The target is the head-tail adaptor protein from Mycobacteriales.

Target sequence: MPRLLLRDSVTLKIGGGRDENDDPIPTQNVPVRAAVIPISGTEQAQRGRSTSLTTYRLVVADARIEQVTTVIWRTKTYTLEGLPMPYRVGGRHHHYEVLMSLGQG

Starting binder: SNNPEDWNPEDELLFQLAVRRTAFRSTLEMMEEARGDPEAFERKERKADELFREMLMIIRLIERVRAQ

Computed backbone of the complex, before any changes:
Amino acid sequence: MPRLLLRDSVTLKIGGGRDENDDPIPTQNVPVRAAVIPISGTEQAQRGRSTSLTTYRLVVADARIEQVTTVIWRTKTYTLEGLPMPYRVGGRHHHYEVLMSLGQG
Amino acid sequence: SNNPEDWNPEDELLFQLAVRRTAFRSTLEMMEEARGDPEAFERKERKADELFREMLMIIRLIERVRAQ
């Protein structure tokens, strides 16, 4: 009976970069269910002083969010600000929240 | 859980609720920021009302699932 679905999905870019031998690690693009929520102008101003990058609050359940620094949403690449914050329900981990900003991607 | 495929129905509803609660708080902040723009304020107020009704519906669904 869930008529209340997540409105967005984001793509996690897992892998990439280089391994310990300086060899490329293949990138996997993994779509996950998510919500993308605008932050207030006051919060955005507190984070930027001269130029505010477009910033959203990302809510995801998939723990692989801890493995990435960038996500793709609506064809644009965003950089995560810091580590995803875990939230617990009933003593177990349930979902993550993290800010993401539009970057050069 | 960390894997939505392992979620029971309550886990899904709790996620949907967390999304709306977060969006609701952000919308209230934007509403306060829009005090000088009546059109923007009314748009945010309608969005906040919508989110609040959705949260109440989700809470009732959670209670229903817990009673089973």
């Amino acid at each position: 009976m869930p008529r209340l679905l997540l409105r967005d999905s984001v793509t996690l870019k897992i892998g990439g970069g280089r391994d310990e031998n300086d060899d490329p690690i293949p990138t996997q693009n993994v779509p996950v269910r998510a919500a993308v929520i605008p932050i207030s102008g006051t919060e955005q101003a507190q984070r930027g002083r001269s130029t505010s990058l477009t910033t959203y609050r990302l809510v995801v359940a998939d723990a692989r969010i801890e493995q990435v620094t960038t996500v793709i949403w609506r064809t644009k690449t965003y950089t995560l600000e810091g580590l995803p914050m875990p939230y617990r329900v009933g003593g177990r981990h349930h979902h993550y929240e993290v800010l993401m900003s539009l970057g050069q991607g | 859980s960390n894997n939505p495929e392992d979620w029971n129905p309550e886990d899904e509803l709790l996620f949907q609720l967390a999304v709306r609660r977060t969006a609701f708080r952000s919308t209230l902040e934007m509403m306060e920021e829009a005090r000088g723009d009546p059109e923007a304020f009314e748009r945010k107020e309608r969005k906040a009302d919508e989110l609040f009704r959705e949260m109440l519906m989700i809470i009732r669904l959670i209670e229903r699932v817990r009673a089973q």

All structures and effects here come from a prediction model, and real binding may differ.

Is predicted binding lost with R20W and E54V? Binder R20 sits near the like charge of target R7, with which binder E54 forms a salt bridge. Yes, it declines. The model cannot place this mutant reliably, so the lost bridge and the bulky tryptophan are only suspects, and the starting design remains the parent.

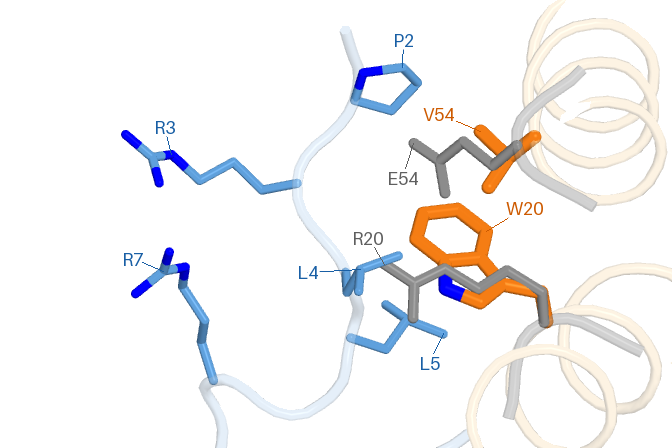
R20W and E54V near target L4, L5 and R7, with old side chains gray, new ones orange and target residues blue. Only one of the repeated predictions is pictured each time, with dashes for its possible hydrogen bonds; the text follows the consensus of the predictions, so the two can differ.

Binder S26 hydrogen bonds to the backbone of target P38, and binder M57 rests against target L4. Does the S26N, M57F mutant retain less predicted affinity than the parent? Yes, it retains less. Its placement is uncertain, though either larger side chain might crowd its site.

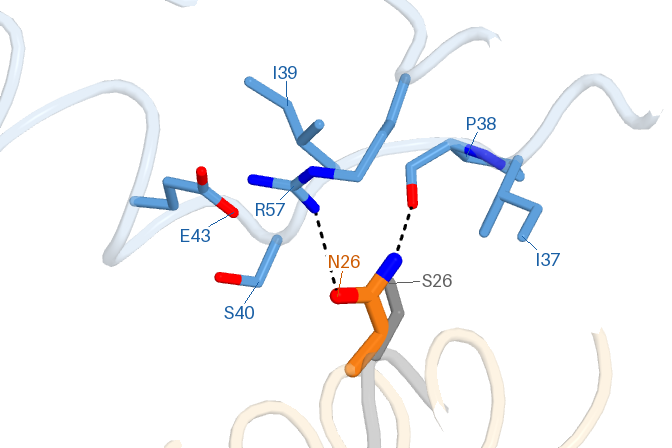
S26N beside target P38, I39 and S40.

Do E29G and M30F cost us anything? Binder E29 hydrogen bonds to target S40 near the like-charged E43, while binder M30 lies over target P38, I39 and S40. No, predicted binding gains, and this mutant becomes the parent. F30 covers the same stretch, and G29 just grazes the target. A flat ring may suit that surface, and losing the glutamate may ease repulsion, but we cannot separate the two.

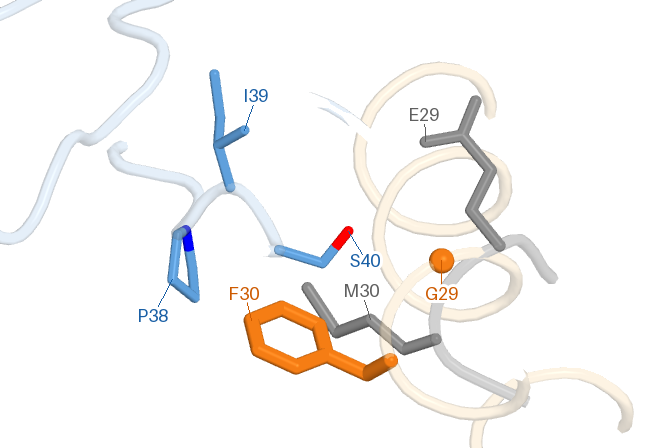
M30F and E29G at target P38, I39 and S40.

Binder E12 forms a salt bridge with target R33 and touches target L5, and binder F30 covers target P38 to S40. Are E12H and F30Y an improvement? No, the prediction is a regression. The binder docks differently, with neither new residue keeping a lasting contact. Histidine, mostly neutral, is probably a poor partner for arginine, and the tyrosine hydroxyl may be unwelcome.

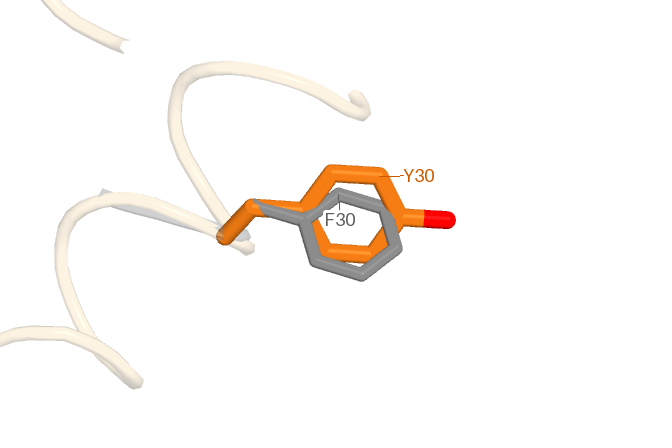
F30Y with parent and mutant superposed, and no target residue near enough to draw.

Is binding lost with A23F and E33A? Binder A23 touches target I37, and binder E33 hydrogen bonds to the backbone of target G41 and T42. No, predicted binding is about preserved, and we keep the parent. F23 still meets target I37, while A33 loses its hold. Either those hydrogen bonds are dispensable, or the larger ring makes up for them.

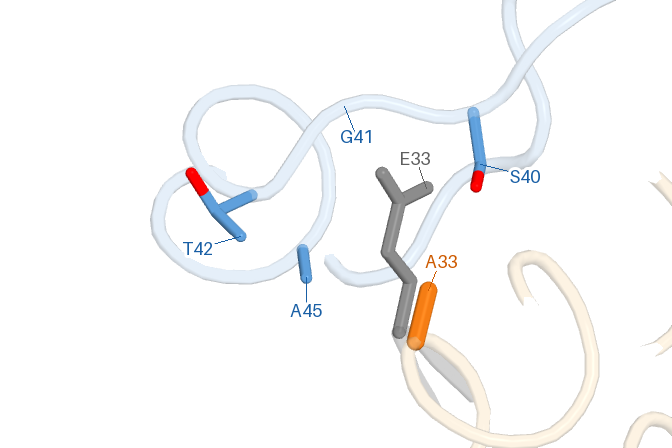
E33A near target S40, G41 and T42.

In the current parent, binder R20 hydrogen bonds to the backbone of target R3 and L4, and binder M57 touches target P2. Does the R20L, M57V mutant retain less affinity? No, it is predicted to hold far more, and becomes the parent. L20 now meets target P2, V57 makes no lasting contact, and binder V19 picks up target L5. The target's N-terminus mixes greasy residues with arginines, so leucine plausibly suits it better than another positive charge, though V57 may share the credit.

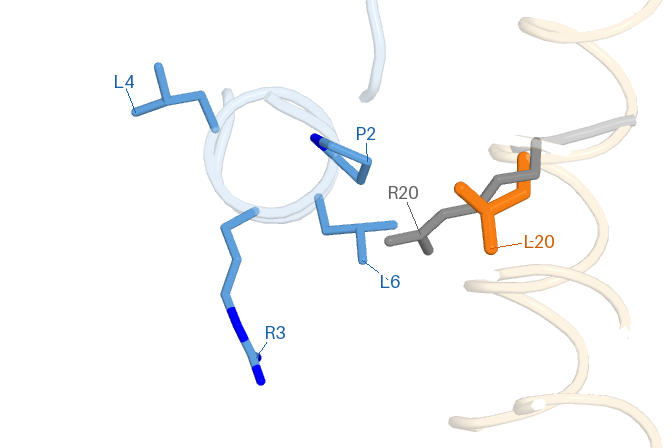
R20L among target P2, R3, L4 and L6.

Do A18S and G29T cost us anything? Binder A18 sits against target H95, and binder G29 skims target S40. Yes, much predicted binding is lost. With no trustworthy docking we can only guess: a hydroxyl may suit the snug site at 18 poorly, or threonine may intrude at 29.

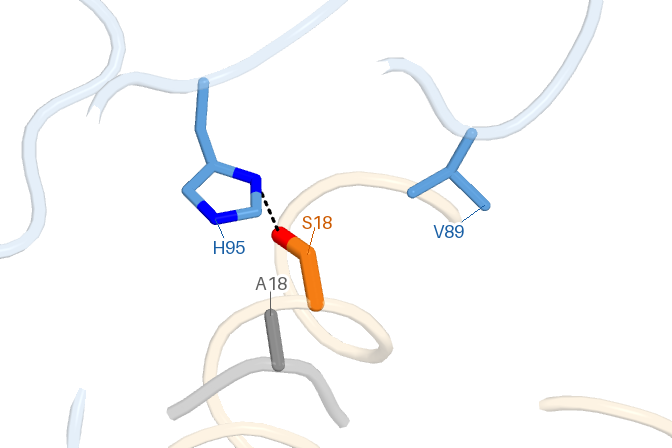
A18S beside target V89 and H95.

Binder D11 forms a salt bridge with target R92 and a backbone hydrogen bond to target H94, while binder E33 bonds to the backbone of target G41 and T42. Are D11F and E33L an improvement? No, a large predicted regression, with no dependable placement. Since position 33 gave up its bonds in the E33A mutant without net harm, suspicion falls more on losing the aspartate.

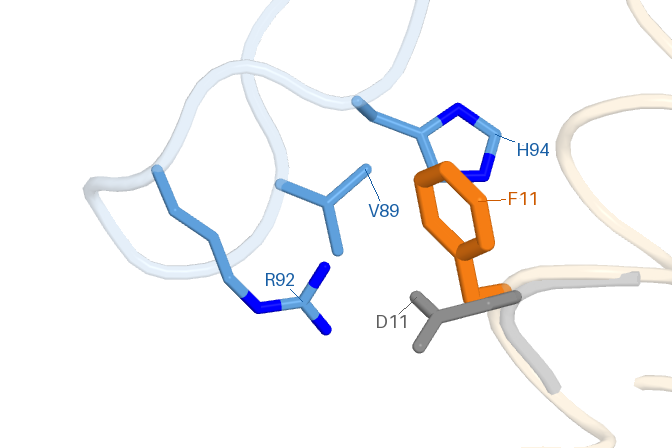
D11F overlaid on the parent complex near target V89, R92 and H94.

Is predicted binding lost with N2A and L20N? Binder N2 lies against target H93 and H94, bonding to the latter's backbone, and binder L20 touches target P2. Yes, it declines. A2 only brushes its surroundings, and N20 just reaches target L5. Alanine has no side-chain hydrogen bond to offer, and asparagine is probably too polar to replace leucine.

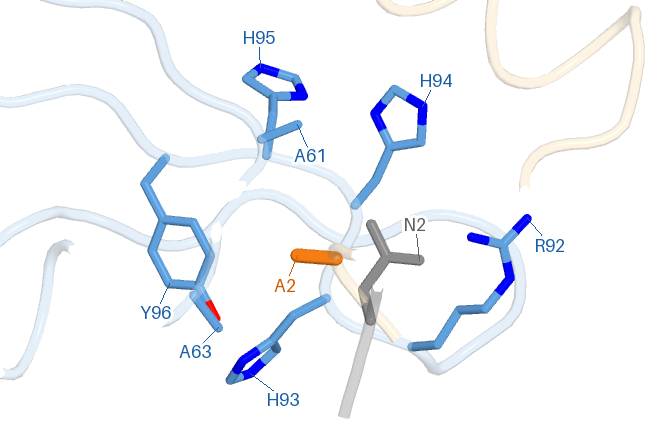
N2A near target A61, H93 and H94.

Binder F15 nestles among target R33, V59, V60, A61 and H95, and binder L51 grazes target P2. Does the F15K, L51Q mutant retain less predicted affinity? Yes, far less. The binder adopts another orientation, and neither new residue stays engaged. Burying a charged lysine in the ring's largely nonpolar site is likely to be expensive.

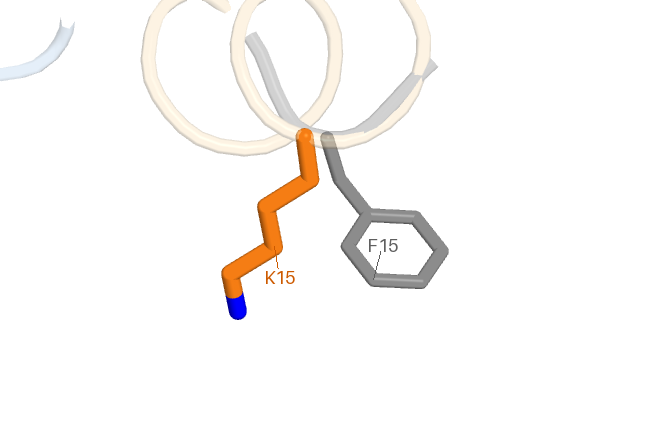
F15K with parent and mutant superposed, and no target residue within drawing range.

Do E12I and K47A cost us anything? Binder E12 pairs with target R33, while binder K47 hardly reaches target M1. Yes, the predicted loss is large. Both new residues are out of contact, the binder shifts, and its F15 slips off target R33 and V60. As with E12H, the acid is gone, suggesting that the salt bridge helps hold the helix in register.

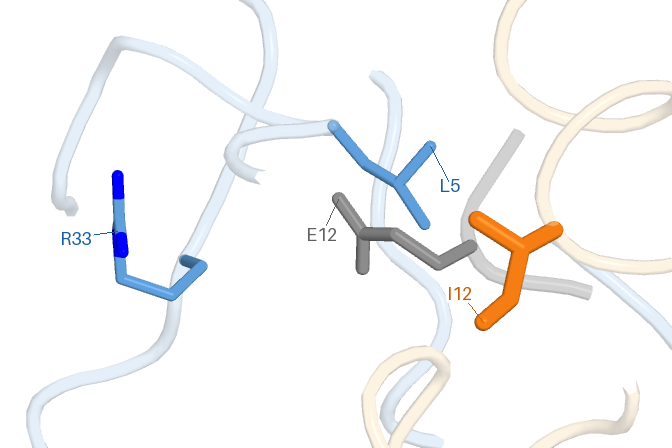
E12I near target L5 and R33.

Binder A23 lightly touches target L5 and I37, and binder F30 covers target P38 to S40. Are A23E and F30E an improvement? No, they are predicted to be a large regression. Both glutamates make only glancing contact, and binder V19 loses target L5 and L6. Charged groups probably gain little from the nonpolar surfaces here while giving up water.

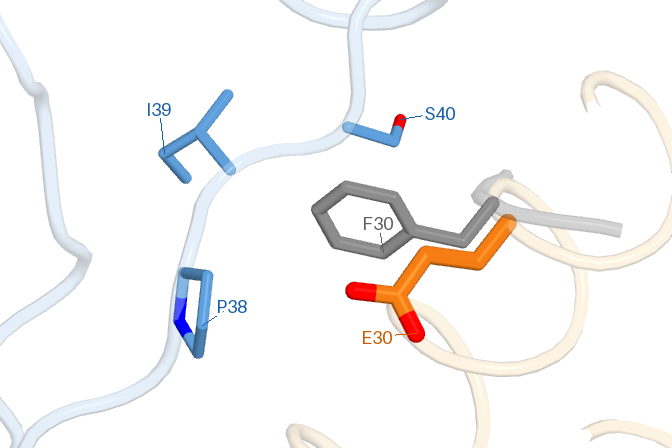
F30E at target P38, I39 and S40.

Is binding lost with A18V and L20W? Binder A18 meets target H95, and binder L20 meets target P2. Yes, predicted binding declines steeply. V18 keeps its partner and W20 lies against target L5, but binder F15 loses target R33 and A61, and binder V19 loses target V59. The added bulk may prop the helix away from its seat.

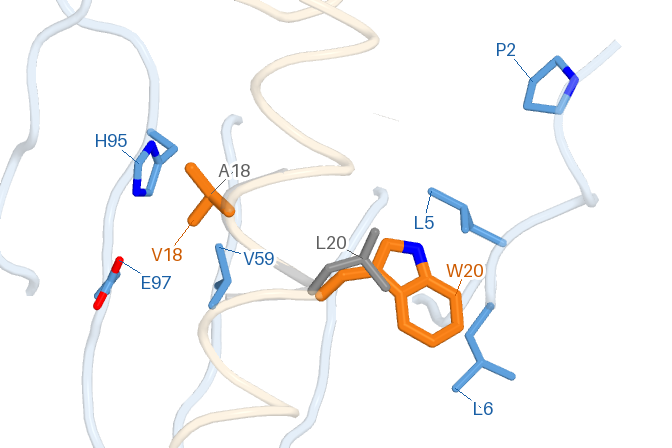
A18V and L20W near target P2, L5, L6 and H95.

Binder N2 rests on target H93 and bonds to the backbone of H94, and binder L20 leans on target P2. Does the N2S, L20T mutant retain less predicted affinity? Yes, it retains less. S2 hydrogen bonds to the backbone of target A61, H93 and H94, yet T20 loses touch and binder E54 leaves target P2. The new bonds apparently cannot compensate, and both polar replacements for L20 now point to its value.

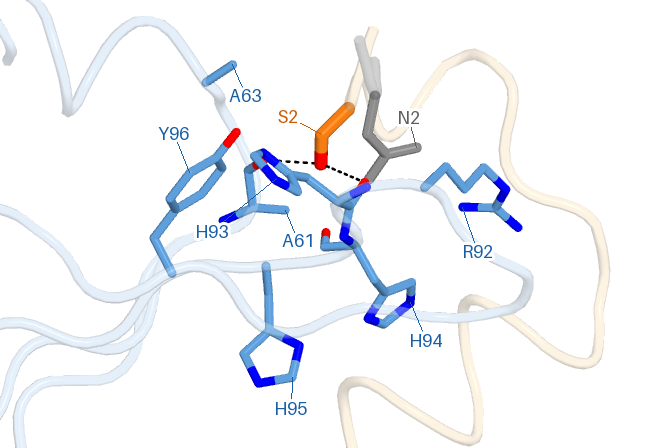
N2S among target A61, A63, H93 and H94.

Do F30W and E54S cost us anything? Binder F30 spans target P38 to S40, and binder E54 touches target P2. Yes, predicted binding falls sharply, and the model settles on no convincing arrangement. Tryptophan may be too large for this patch, although E54 was also replaced in an earlier losing mutant.

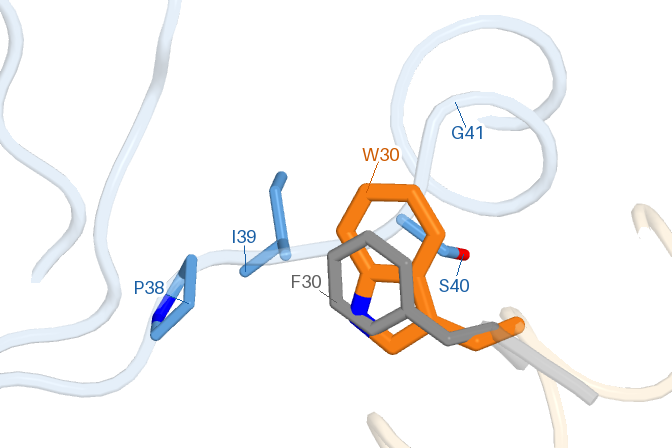
F30W beside target P38, I39, S40 and G41.

Binder N2 holds target H93 and H94, and binder F15 fills the site around target V59 and H95. Are N2G and F15Q an improvement? No, a large regression is predicted. The binder sits differently, with both positions disengaged. Even an uncharged polar group seems unable to replace the ring, though glycine also strips away the asparagine's contacts.

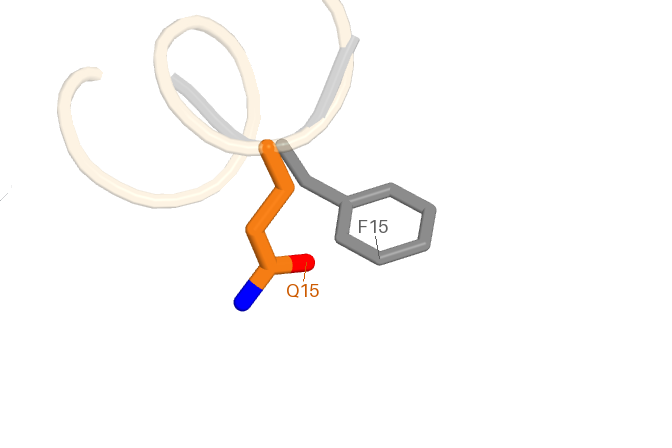
F15Q with parent and mutant superposed, and no target residue close enough to show.

Is binding lost with E33D and K44L? Binder E33 touches target S40 and bonds to the backbone of target G41 and T42, while binder K44 has no regular partner. No, predicted binding is gained, and this mutant becomes the parent. D33 keeps the backbone bonds and adds one to target T42, perhaps because the shorter acid fits the start of that target helix more neatly. L44 stays clear of the target but could help indirectly, and binder L51 now settles against target P2.

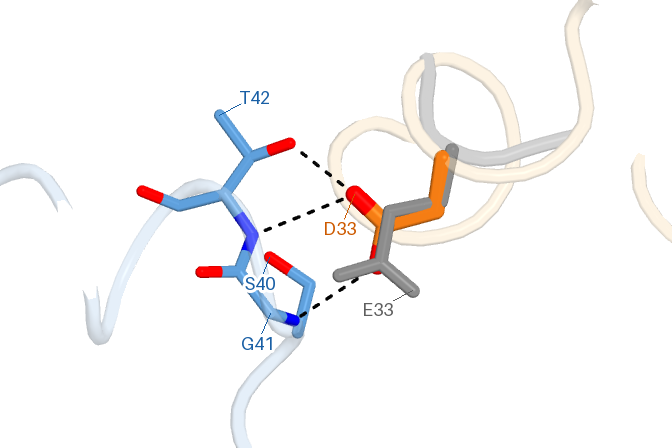
E33D at target S40, G41 and T42.

Binder W7 lies against target A61 and H94, and binder Q16 against target L6. Does the W7F, Q16D mutant retain less predicted affinity? Yes, far less. No reliable complex emerges to explain it, but the smaller ring may cover less, and aspartate is both a weak helix former and a poor neighbor for leucine.

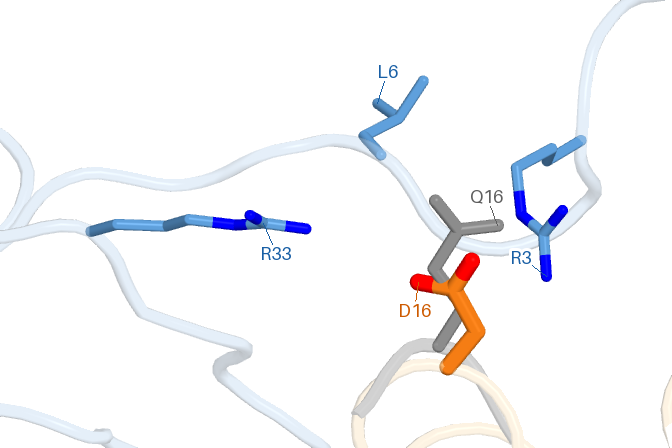
Q16D near target R3, L6 and R33.

Do N2H and F15L cost us anything? Binder N2 touches target H93, and binder F15 sits among target R33, V59, V60, A61 and H95. Yes, much predicted binding is lost. H2 disengages, L15 keeps target H95 but otherwise turns to target L6 and H94, and binder E12 loses its salt bridge. Being greasy seems insufficient at 15, where the ring's size and shape probably matter, though every mutation there came with another.

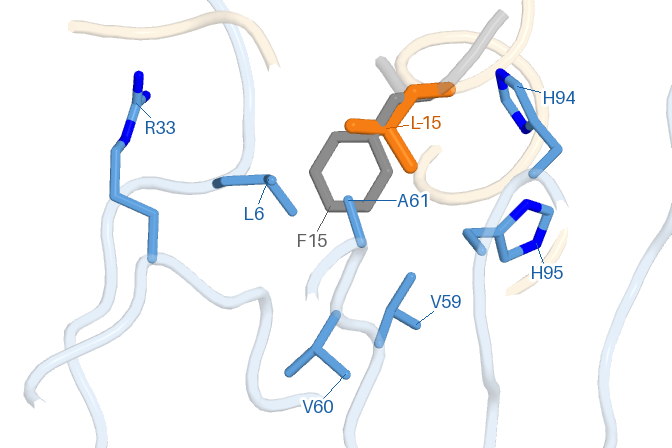
F15L among target L6, R33, V59, H94 and H95.

The best design overall carries R20L, E29G, M30F, E33D, K44L and M57V. It is predicted to bind far better than the start, with a confidently modelled interface.

Final binder: SNNPEDWNPEDELLFQLAVLRTAFRSTLGFMEDARGDPEAFERLERKADELFREMLVIIRLIERVRAQ

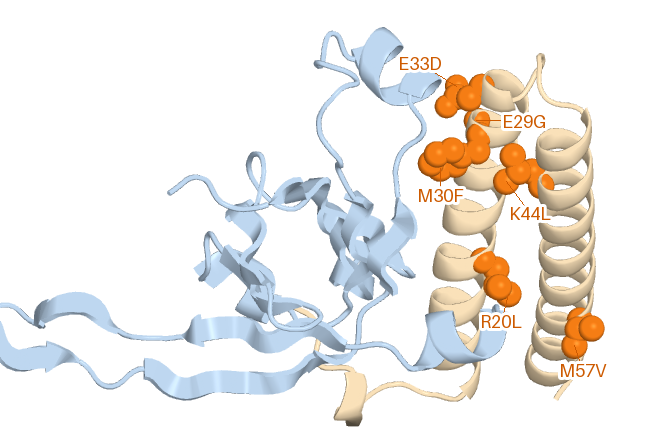
The final complex, with the target pale blue, the binder pale orange and side chains that differ from the start as orange spheres.

What does this target want from a binder? The predictions favor a helix laid across its strands, with phenylalanine at binder position 15 against target V59 to A61 and H95, and acids at binder positions 11 and 12 facing target R92 and R33. They favor keeping binder W7 by target H94, a small alanine at 18, and binder V19 against target L5, L6 and V59. Leucine is preferred at binder position 20, near the target's N-terminus, though its direct contact is absent from the final model. Farther along, they favor binder S26 bonding to the backbone of target P38, glycine at 29, phenylalanine at 30 over target P38 to S40, and aspartate at 33 by target G41 and T42.

The predictions disfavor removing the acids at binder positions 11 and 12, enlarging 18, putting polar residues or tryptophan at 20, and replacing either phenylalanine, even with a close relative. Because the mutations came in pairs, each single-position preference remains an inference.